Client: What surface of the target, dUTP diphosphatase from Veillonella, does this minibinder cover?

Consultant: A patch of strands and adjoining loops, where hydrophobic side chains mix with polar groups. The structures and binding effects here are model predictions, so experiments might show something different.

Client: Here is the target: MARTSTKKTQETEAITLNGEQVLIELLNDNAVIPEAKTDGAGCMDITIPMTVSVPPVTVQTKATEIPLGFKVVIPKGHTMRIQLRSSVGRDYPISLANIEGIVDEDFRGEVMLFVRNYSKHIVMLEQGMRVAQCWLEKTVPMTFVAGEVVEDTERGTESGSTGK

And the 80-residue starting binder: MSELEKEAKEFIEELKEFIEEAKKMSNEELVSPGIIKEYKYLFDVATEFAELLDDKELKELILEFVDVFQERFKEYHANQ

This is the structural model for those sequences.
């Protein structure tokens, strides 16, 4: 389903998803379903649905929020990761505020980018620009148990070392 | 008052006038290359004055300036 209108969402047709499919709801006419740029791409490109101006961090330390115009349902046992496209990271003086976006399986809000501009000048990102990319990763469930950590390995407390 | 401070005050009035114009512009004019160029230019000059003078009120005006343009960009794309 390459494009979804509000009329199509009202048809009550059941959508059956397999374990790696991501349901997506477009929230406006300019929103774009992420697409792979090549057959061998491991990531899907994310297009911004509106023009955004990003002031420098010297003016605004709070990240600039870019609504992507869609919501997603991430399949159980997965997270979706988001990074800037390499060309954007190379050619624009911006970065994601959280380095990498993480969309958890229980998140139901609009997907957002949070960007900071490290130049002295305002950065313009135009509607239709492929700014970011995303991919799906399997999540290993984790539960913390509080306790005392004892030094019972050869590495012990050394960091950045691969050996004794 | 230093000459720099006098220049900043004159610029601030020009900036405020442009902000008010931006609120009233048509959507097509707002995104025109000429207006985008003026927006970027006035932003650069405003930030230079704000940095040199450490002027809190001008820094707040700069954020308002950006917010006005963001609101207008939202309107433009909503009406495409």
């Amino acid at each position: 389903m390459a494009r979804t209108s509000t009329k199509k969402t009202q048809e009550t047709e059941a959508i059956t998803l397999n374990g790696e499919q991501v349901l997506i709801e477009l929230l406006n006419d300019n929103a774009v379903i992420p697409e792979a740029k090549t057959d061998g791409a491991g990531c899907m490109d994310i297009t911004i649905p509106m023009t955004v101006s990003v002031p420098p961090v010297t003016v605004q330390t709070k990240a600039t929020e870019i609504p992507l115009g869609f919501k997603v349902v991430i399949p159980k046992g997965h997270t979706m990761r988001i990074q800037l496209r390499s060309s954007v990271g190379r050619d624009y003086p911006i970065s994601l505020a959280n380095i990498e976006g993480i969309v958890d399986e229980d998140f139901r809000g609009e997907v957002m980018l949070f960007v900071r501009n490290y130049s002295k000048h305002i950065v313009m990102l135009e509607q239709g620009m492929r700014v970011a990319q995303c991919w799906l990763e399997k999540t290993v469930p984790m539960t913390f148990v509080a306790g005392e950590v004892v030094e019972d390995t050869e590495r012990g407390t050394e960091s950045g070392s691969t050996g004794k | 008052m230093s000459e720099l401070e006098k220049e900043a005050k004159e610029f601030i009035e020009e900036l405020k006038e442009f902000i008010e114009e931006a609120k009233k512009m048509s959507n097509e004019e707002l995104v025109s290359p000429g207006i985008i160029k003026e927006y970027k230019y006035l932003f650069d000059v405003a930030t230079e004055f704000a940095e040199l003078l450490d002027d809190k009120e001008l820094k707040e005006l700069i954020l308002e300036f950006v917010d006005v343009f963001q609101e207008r960009f939202k309107e433009y794309h909503a009406n495409q």

How do they meet?

Consultant: On binder helix 3, Y39, K40 and F43 gather around target I122, while D44 hydrogen-bonds to target H121. Helix 4 runs from target V59 past P55 to M50, with its Q70 and H77 hydrogen-bonding to target S53 and T51, respectively. Each design is compared with the template, the best sequence so far.

Client: What happens with T to F at position 47 and Q to R at position 70?

Consultant: Predicted binding is weaker. F47 rests against target V59 and K120, which threonine only grazed. But R70 bonds to target Q60, abandoning glutamine's hydrogen bonds to the backbone and side chain of S53. That loss may outweigh the ring's gain.

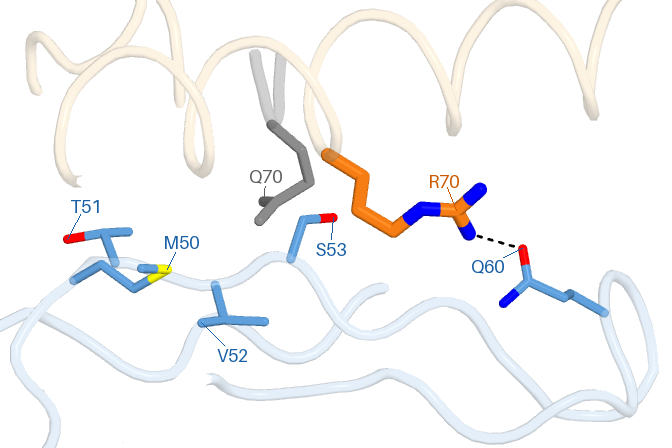
Q to R at position 70 near target S53 and Q60, with the old side chain gray, the new orange and target residues blue. Throughout, dashed lines are the polar contacts of just the one model drawn; the discussion ignores those that don't recur across predictions.

Client: And Q to R at position 70 with H to Y at position 77?

Consultant: Predicted affinity is about the same. R70 again leaves target S53. Y77 keeps histidine's contacts with target M50 and Q127 and lies against T51, retaining one hydrogen bond there. The larger ring may offset the loss at 70.

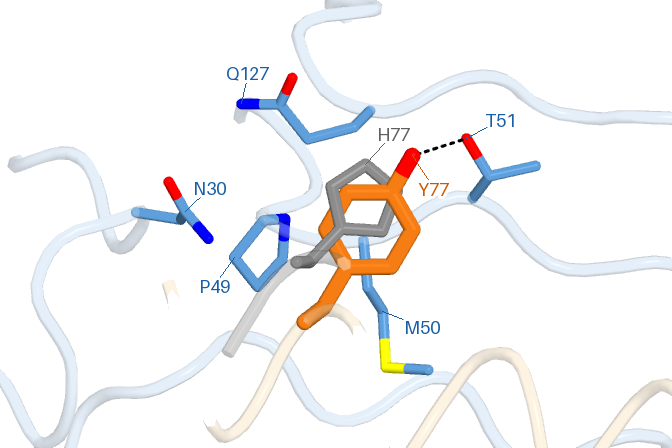
H to Y at position 77 beside target M50, T51 and Q127.

Client: What about I to H at position 62 and V to I at position 66?

Consultant: This is a poorer predicted binder. H62 makes fuller contact with target V59, and I66 stays on target P55. However, binder Q70 loses a hydrogen bond to S53, so the extra bulk may unsettle helix 4.

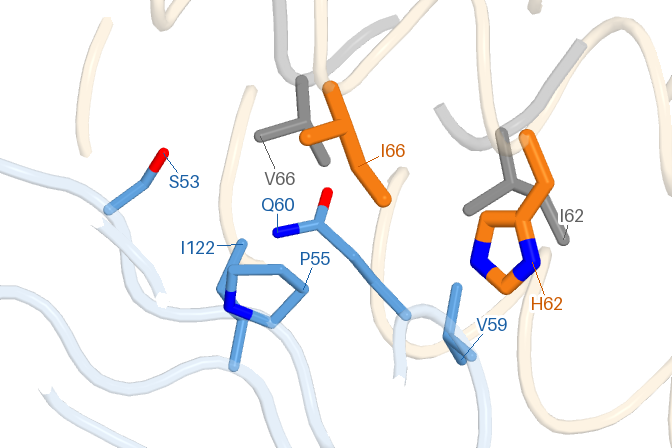
V to I at position 66 and I to H at position 62, near target P55 and V59.

Client: L to M at position 63 and V to P at position 66?

Consultant: The pair is predicted to diminish binding. M63 keeps target V59 but loses Q60, and P66 still meets target P55. Proline lacks the backbone hydrogen a helix needs, which could explain why contacts elsewhere slip, despite a new salt bridge from binder E51 to target K120.

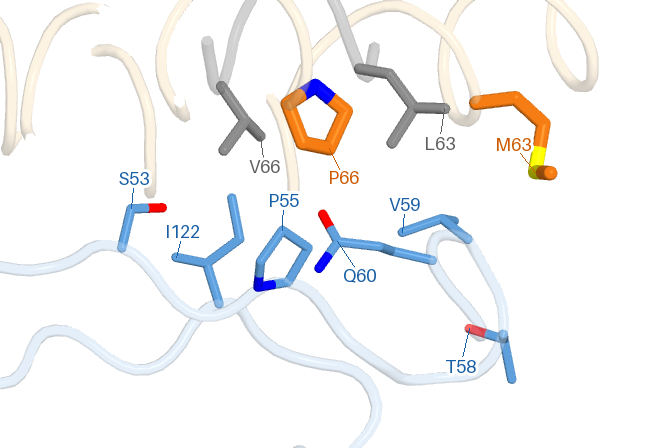
V to P at position 66 and L to M at position 63, near target P55, V59 and Q60.

Client: Take K to M at position 40, D to Y at 44, T to W at 47 and V to L at 66.

Consultant: Predicted binding is essentially unchanged. The binder shifts, with W47 spreading over target P56, V59, H121 and I122, M40 reaching T51 and E126, and L66 moving to S53. Y44 loses aspartate's bond to target H121, and binder Y39 loses contacts. Gains and losses seem to cancel.

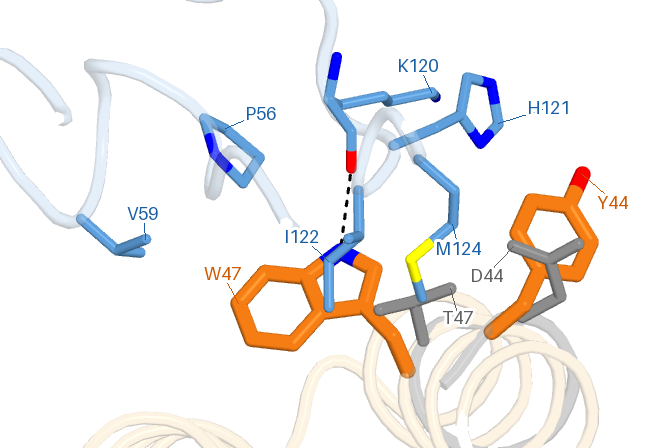
T to W at position 47 and D to Y at position 44 near target V59, H121 and I122, with the old binder overlaid on the new pose.

Client: K to R at position 40, F to W at 43 and D to E at 44?

Consultant: Predicted affinity is much lower. The binder's placement becomes too uncertain to read contacts. All three replacements enlarge side chains around target H121 and I122, so crowding is plausible.

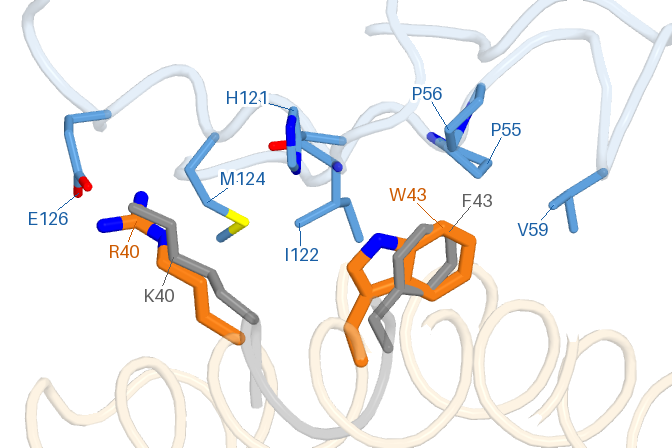
F to W at position 43 and K to R at position 40, near target P55, I122 and M124.

Client: L to T at position 63, F to R at 73 and H to T at 77?

Consultant: That is expected to be a weaker binder. T63 lets go of target V59 and Q60. R73 gains a hydrogen bond to target S53 but leaves M124, and T77 reaches P49 but loses histidine's bonds to N30 and T51. Short or charged side chains probably cover this surface less well.

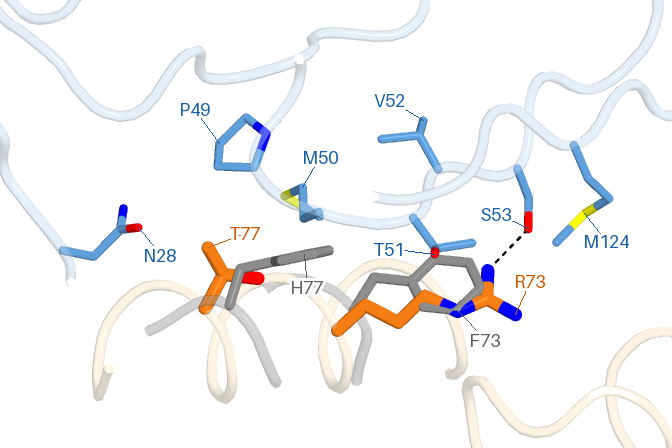
H to T at position 77 and F to R at position 73 near target M50, T51 and S53, with the old binder overlaid on the new pose.

Client: A to Y at position 50, F to L at 65 and V to L at 68?

Consultant: Predicted affinity holds level. Y50 merely brushes target T58, and the other two positions stay off the target before and after, so the interface hardly changes.

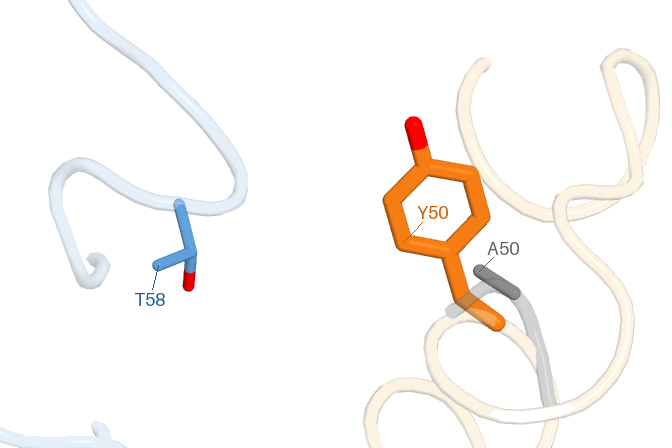
A to Y at position 50 beside target T58.

Client: F to H at position 43, K to M at 59 and H to Y at 77?

Consultant: Predicted binding is stronger, and this becomes the template. Binder M59 adds a hydrophobic contact with target V59, where lysine made none. Y77 again lies against target T51. H43 covers less than phenylalanine, but neighboring D44 gains a hydrogen bond to the backbone of target I122. Together these apparently outweigh binder Q70 losing a bond to S53.

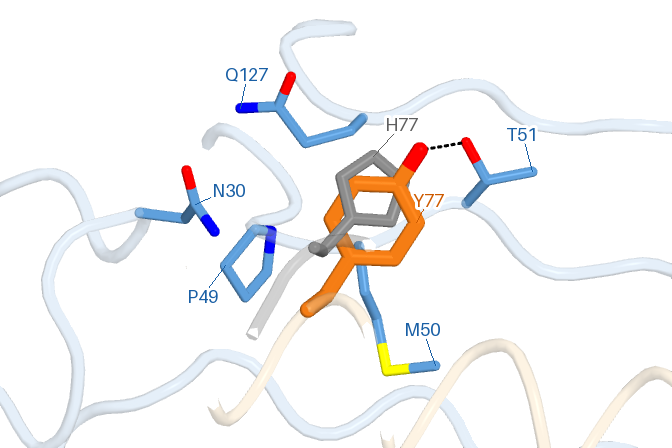
H to Y at position 77 among target N30, M50, T51 and Q127.

Client: K to V at position 40, D to I at 44 and Q to L at 80?

Consultant: This is a far poorer predicted binder. V40 and L80 preserve the earlier contacts. I44 still touches target H121 but cannot form aspartate's hydrogen bonds to it or to the I122 backbone, the likeliest cause.

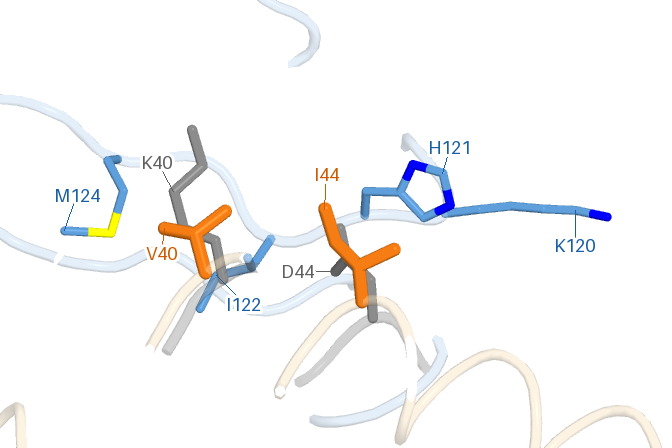
D to I at position 44 and K to V at position 40, near target H121, I122 and M124.

Client: K to A at position 40, D to N at 55, L to Q at 63 and A to M at 78?

Consultant: The set is predicted to boost binding and forms the next template. A40 and Q63 retreat from the target, and N55 stays clear. M78 reaches target N28, P49, M50 and P67, where alanine only skimmed N28. Its flexible, nonpolar side chain plausibly supplies the gain.

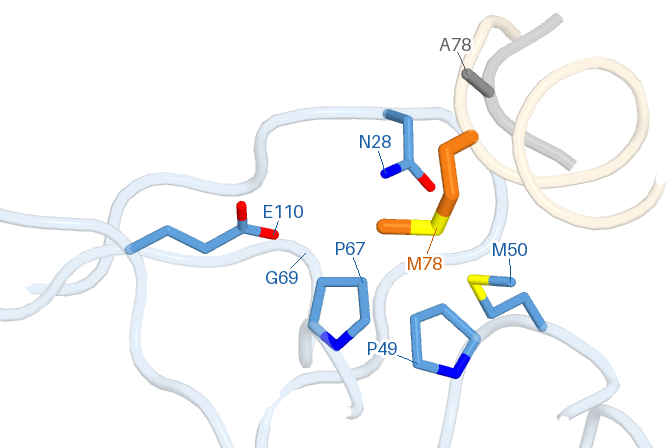
A to M at position 78 among target N28, P49, M50 and P67.

Client: D to A at position 67, Q to R at 70 and Q to N at 80?

Consultant: Predicted binding is far weaker, and no reliable arrangement emerges. In the template, Q70 bonds to target S53 and Q80 touches N28 and D29. An earlier design absorbed R70, so it may not explain the whole drop.

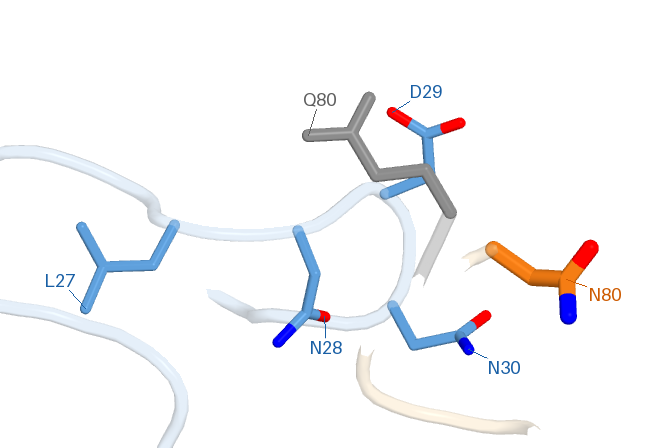
Q to N at position 80 near target N28, D29 and N30.

Client: Y to Q at position 39, M to F at 59, Q to N at 70 and F to L at 73?

Consultant: Expect a much weaker binder. Its position on the target is unresolved. The replacements remove two rings from target M124 and alter both hydrogen-bond partners of S53, possibly undermining the center of the interface.

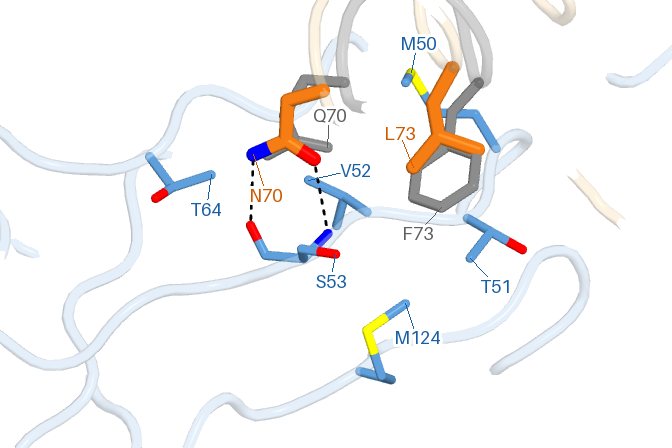
Q to N at position 70 and F to L at position 73, near target T51, S53 and M124.

Client: Y to V at position 39, H to Y at 43, D to L at 44 and V to N at 66?

Consultant: Again, predicted affinity is much lower. Without a trustworthy complex, I can only infer that V39 and L44 forfeit hydrogen bonds to target S53, H121 and I122, while polar N66 suits target P55 poorly.

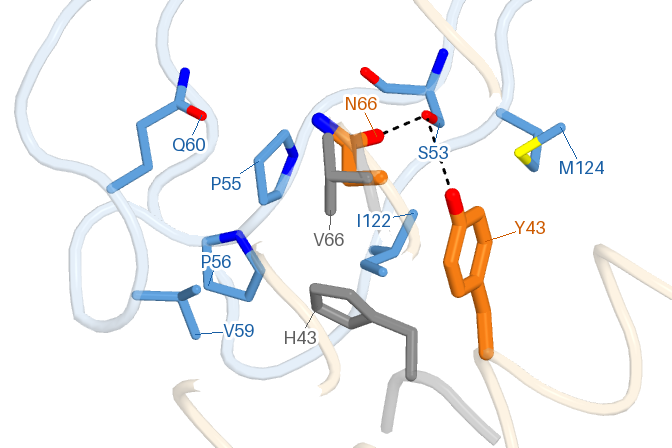
H to Y at position 43 and V to N at position 66, near target P55, P56 and I122.

Client: A to L at position 40, F to L at 65, K to Y at 74 and M to A at 78?

Consultant: These are predicted to diminish binding. L40 restores contact with target I122 and M124, and Y74 adds target P67 and a bond to target E65's backbone. But A78 vacates methionine's niche, and binder D44 loses its bond to I122. Those losses probably dominate.

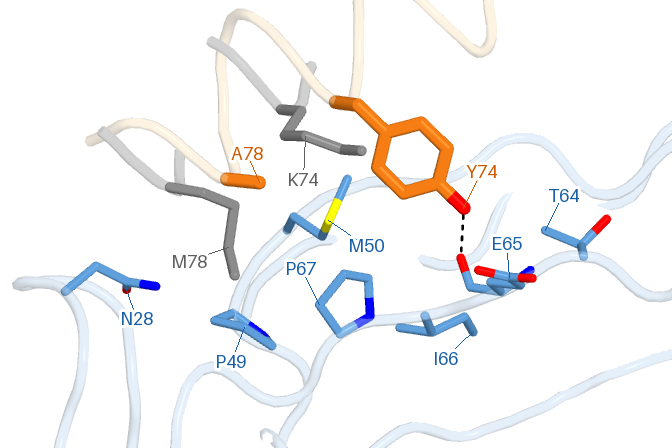
M to A at position 78 and K to Y at position 74, near target P49, M50 and P67.

Client: I to K at position 36 and A to M at position 40?

Consultant: Predicted affinity is higher, so the template takes both. K36 keeps isoleucine's contact with target M124 and adds a salt bridge to E126. M40 covers target I122 and M124, which alanine scarcely reached. Either or both could be responsible.

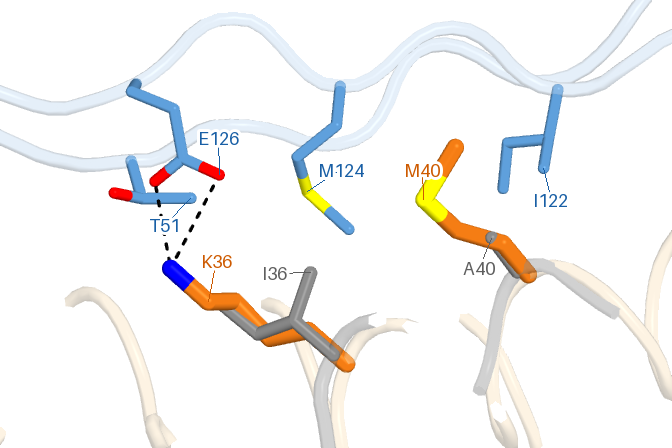
I to K at position 36 and A to M at position 40, near target I122, M124 and E126.

Client: E to Y at position 51, Q to L at 70, Y to V at 77 and Q to L at 80?

Consultant: It is expected to be a far weaker binder. No dependable binding mode appears. In the template, binder E51, Q70 and Y77 hydrogen-bond to target T58, S53 and T51, respectively, and losing these together may be too much.

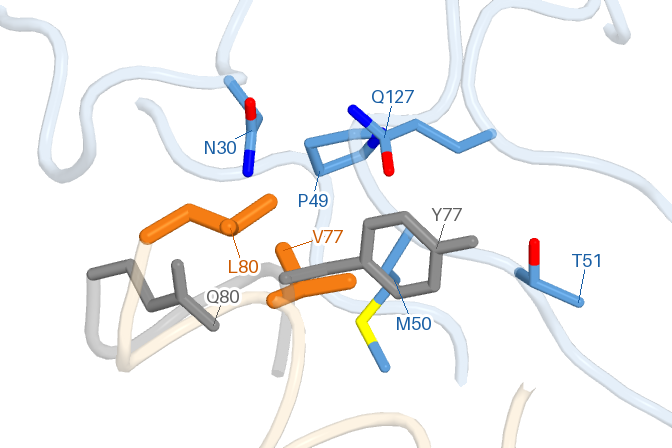
Y to V at position 77 and Q to L at position 80, near target N30, T51 and Q127.

Client: Which design is best overall?

Consultant: The template that gained K36 and M40. Its predicted binding is far stronger than the starting binder's, with a confidently modelled interface: MSELEKEAKEFIEELKEFIEEAKKMSNEELVSPGIKKEYMYLHDVATEFAELLDNKELMELIQEFVDVFQERFKEYYMNQ

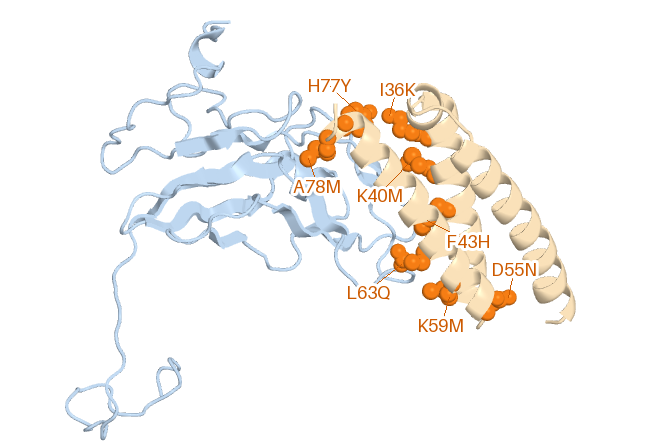
The final complex, with the target pale blue, the binder pale orange and side chains that differ from the start as orange spheres.

Client: So what does this target want from a binder?

Consultant: The predictions favor nonpolar coverage anchored by hydrogen bonds, though replacements came in groups, so individual roles are inferred. Keep binder Y39 and Q70 bonding to target S53, D44 to H121 and I122, and Y77 to T51. Use rings at 39 and 73 and methionine at 40 over target M124, a compact valine at 66 on P55, and methionines at 59 and 78 for V59 and the P49 niche. Lysine at 36 complements target E126.

Avoid purely nonpolar side chains at 44 and 70, proline within helix 4, shrinking 77 or 78, and enlarging 40, 43 and 44 together.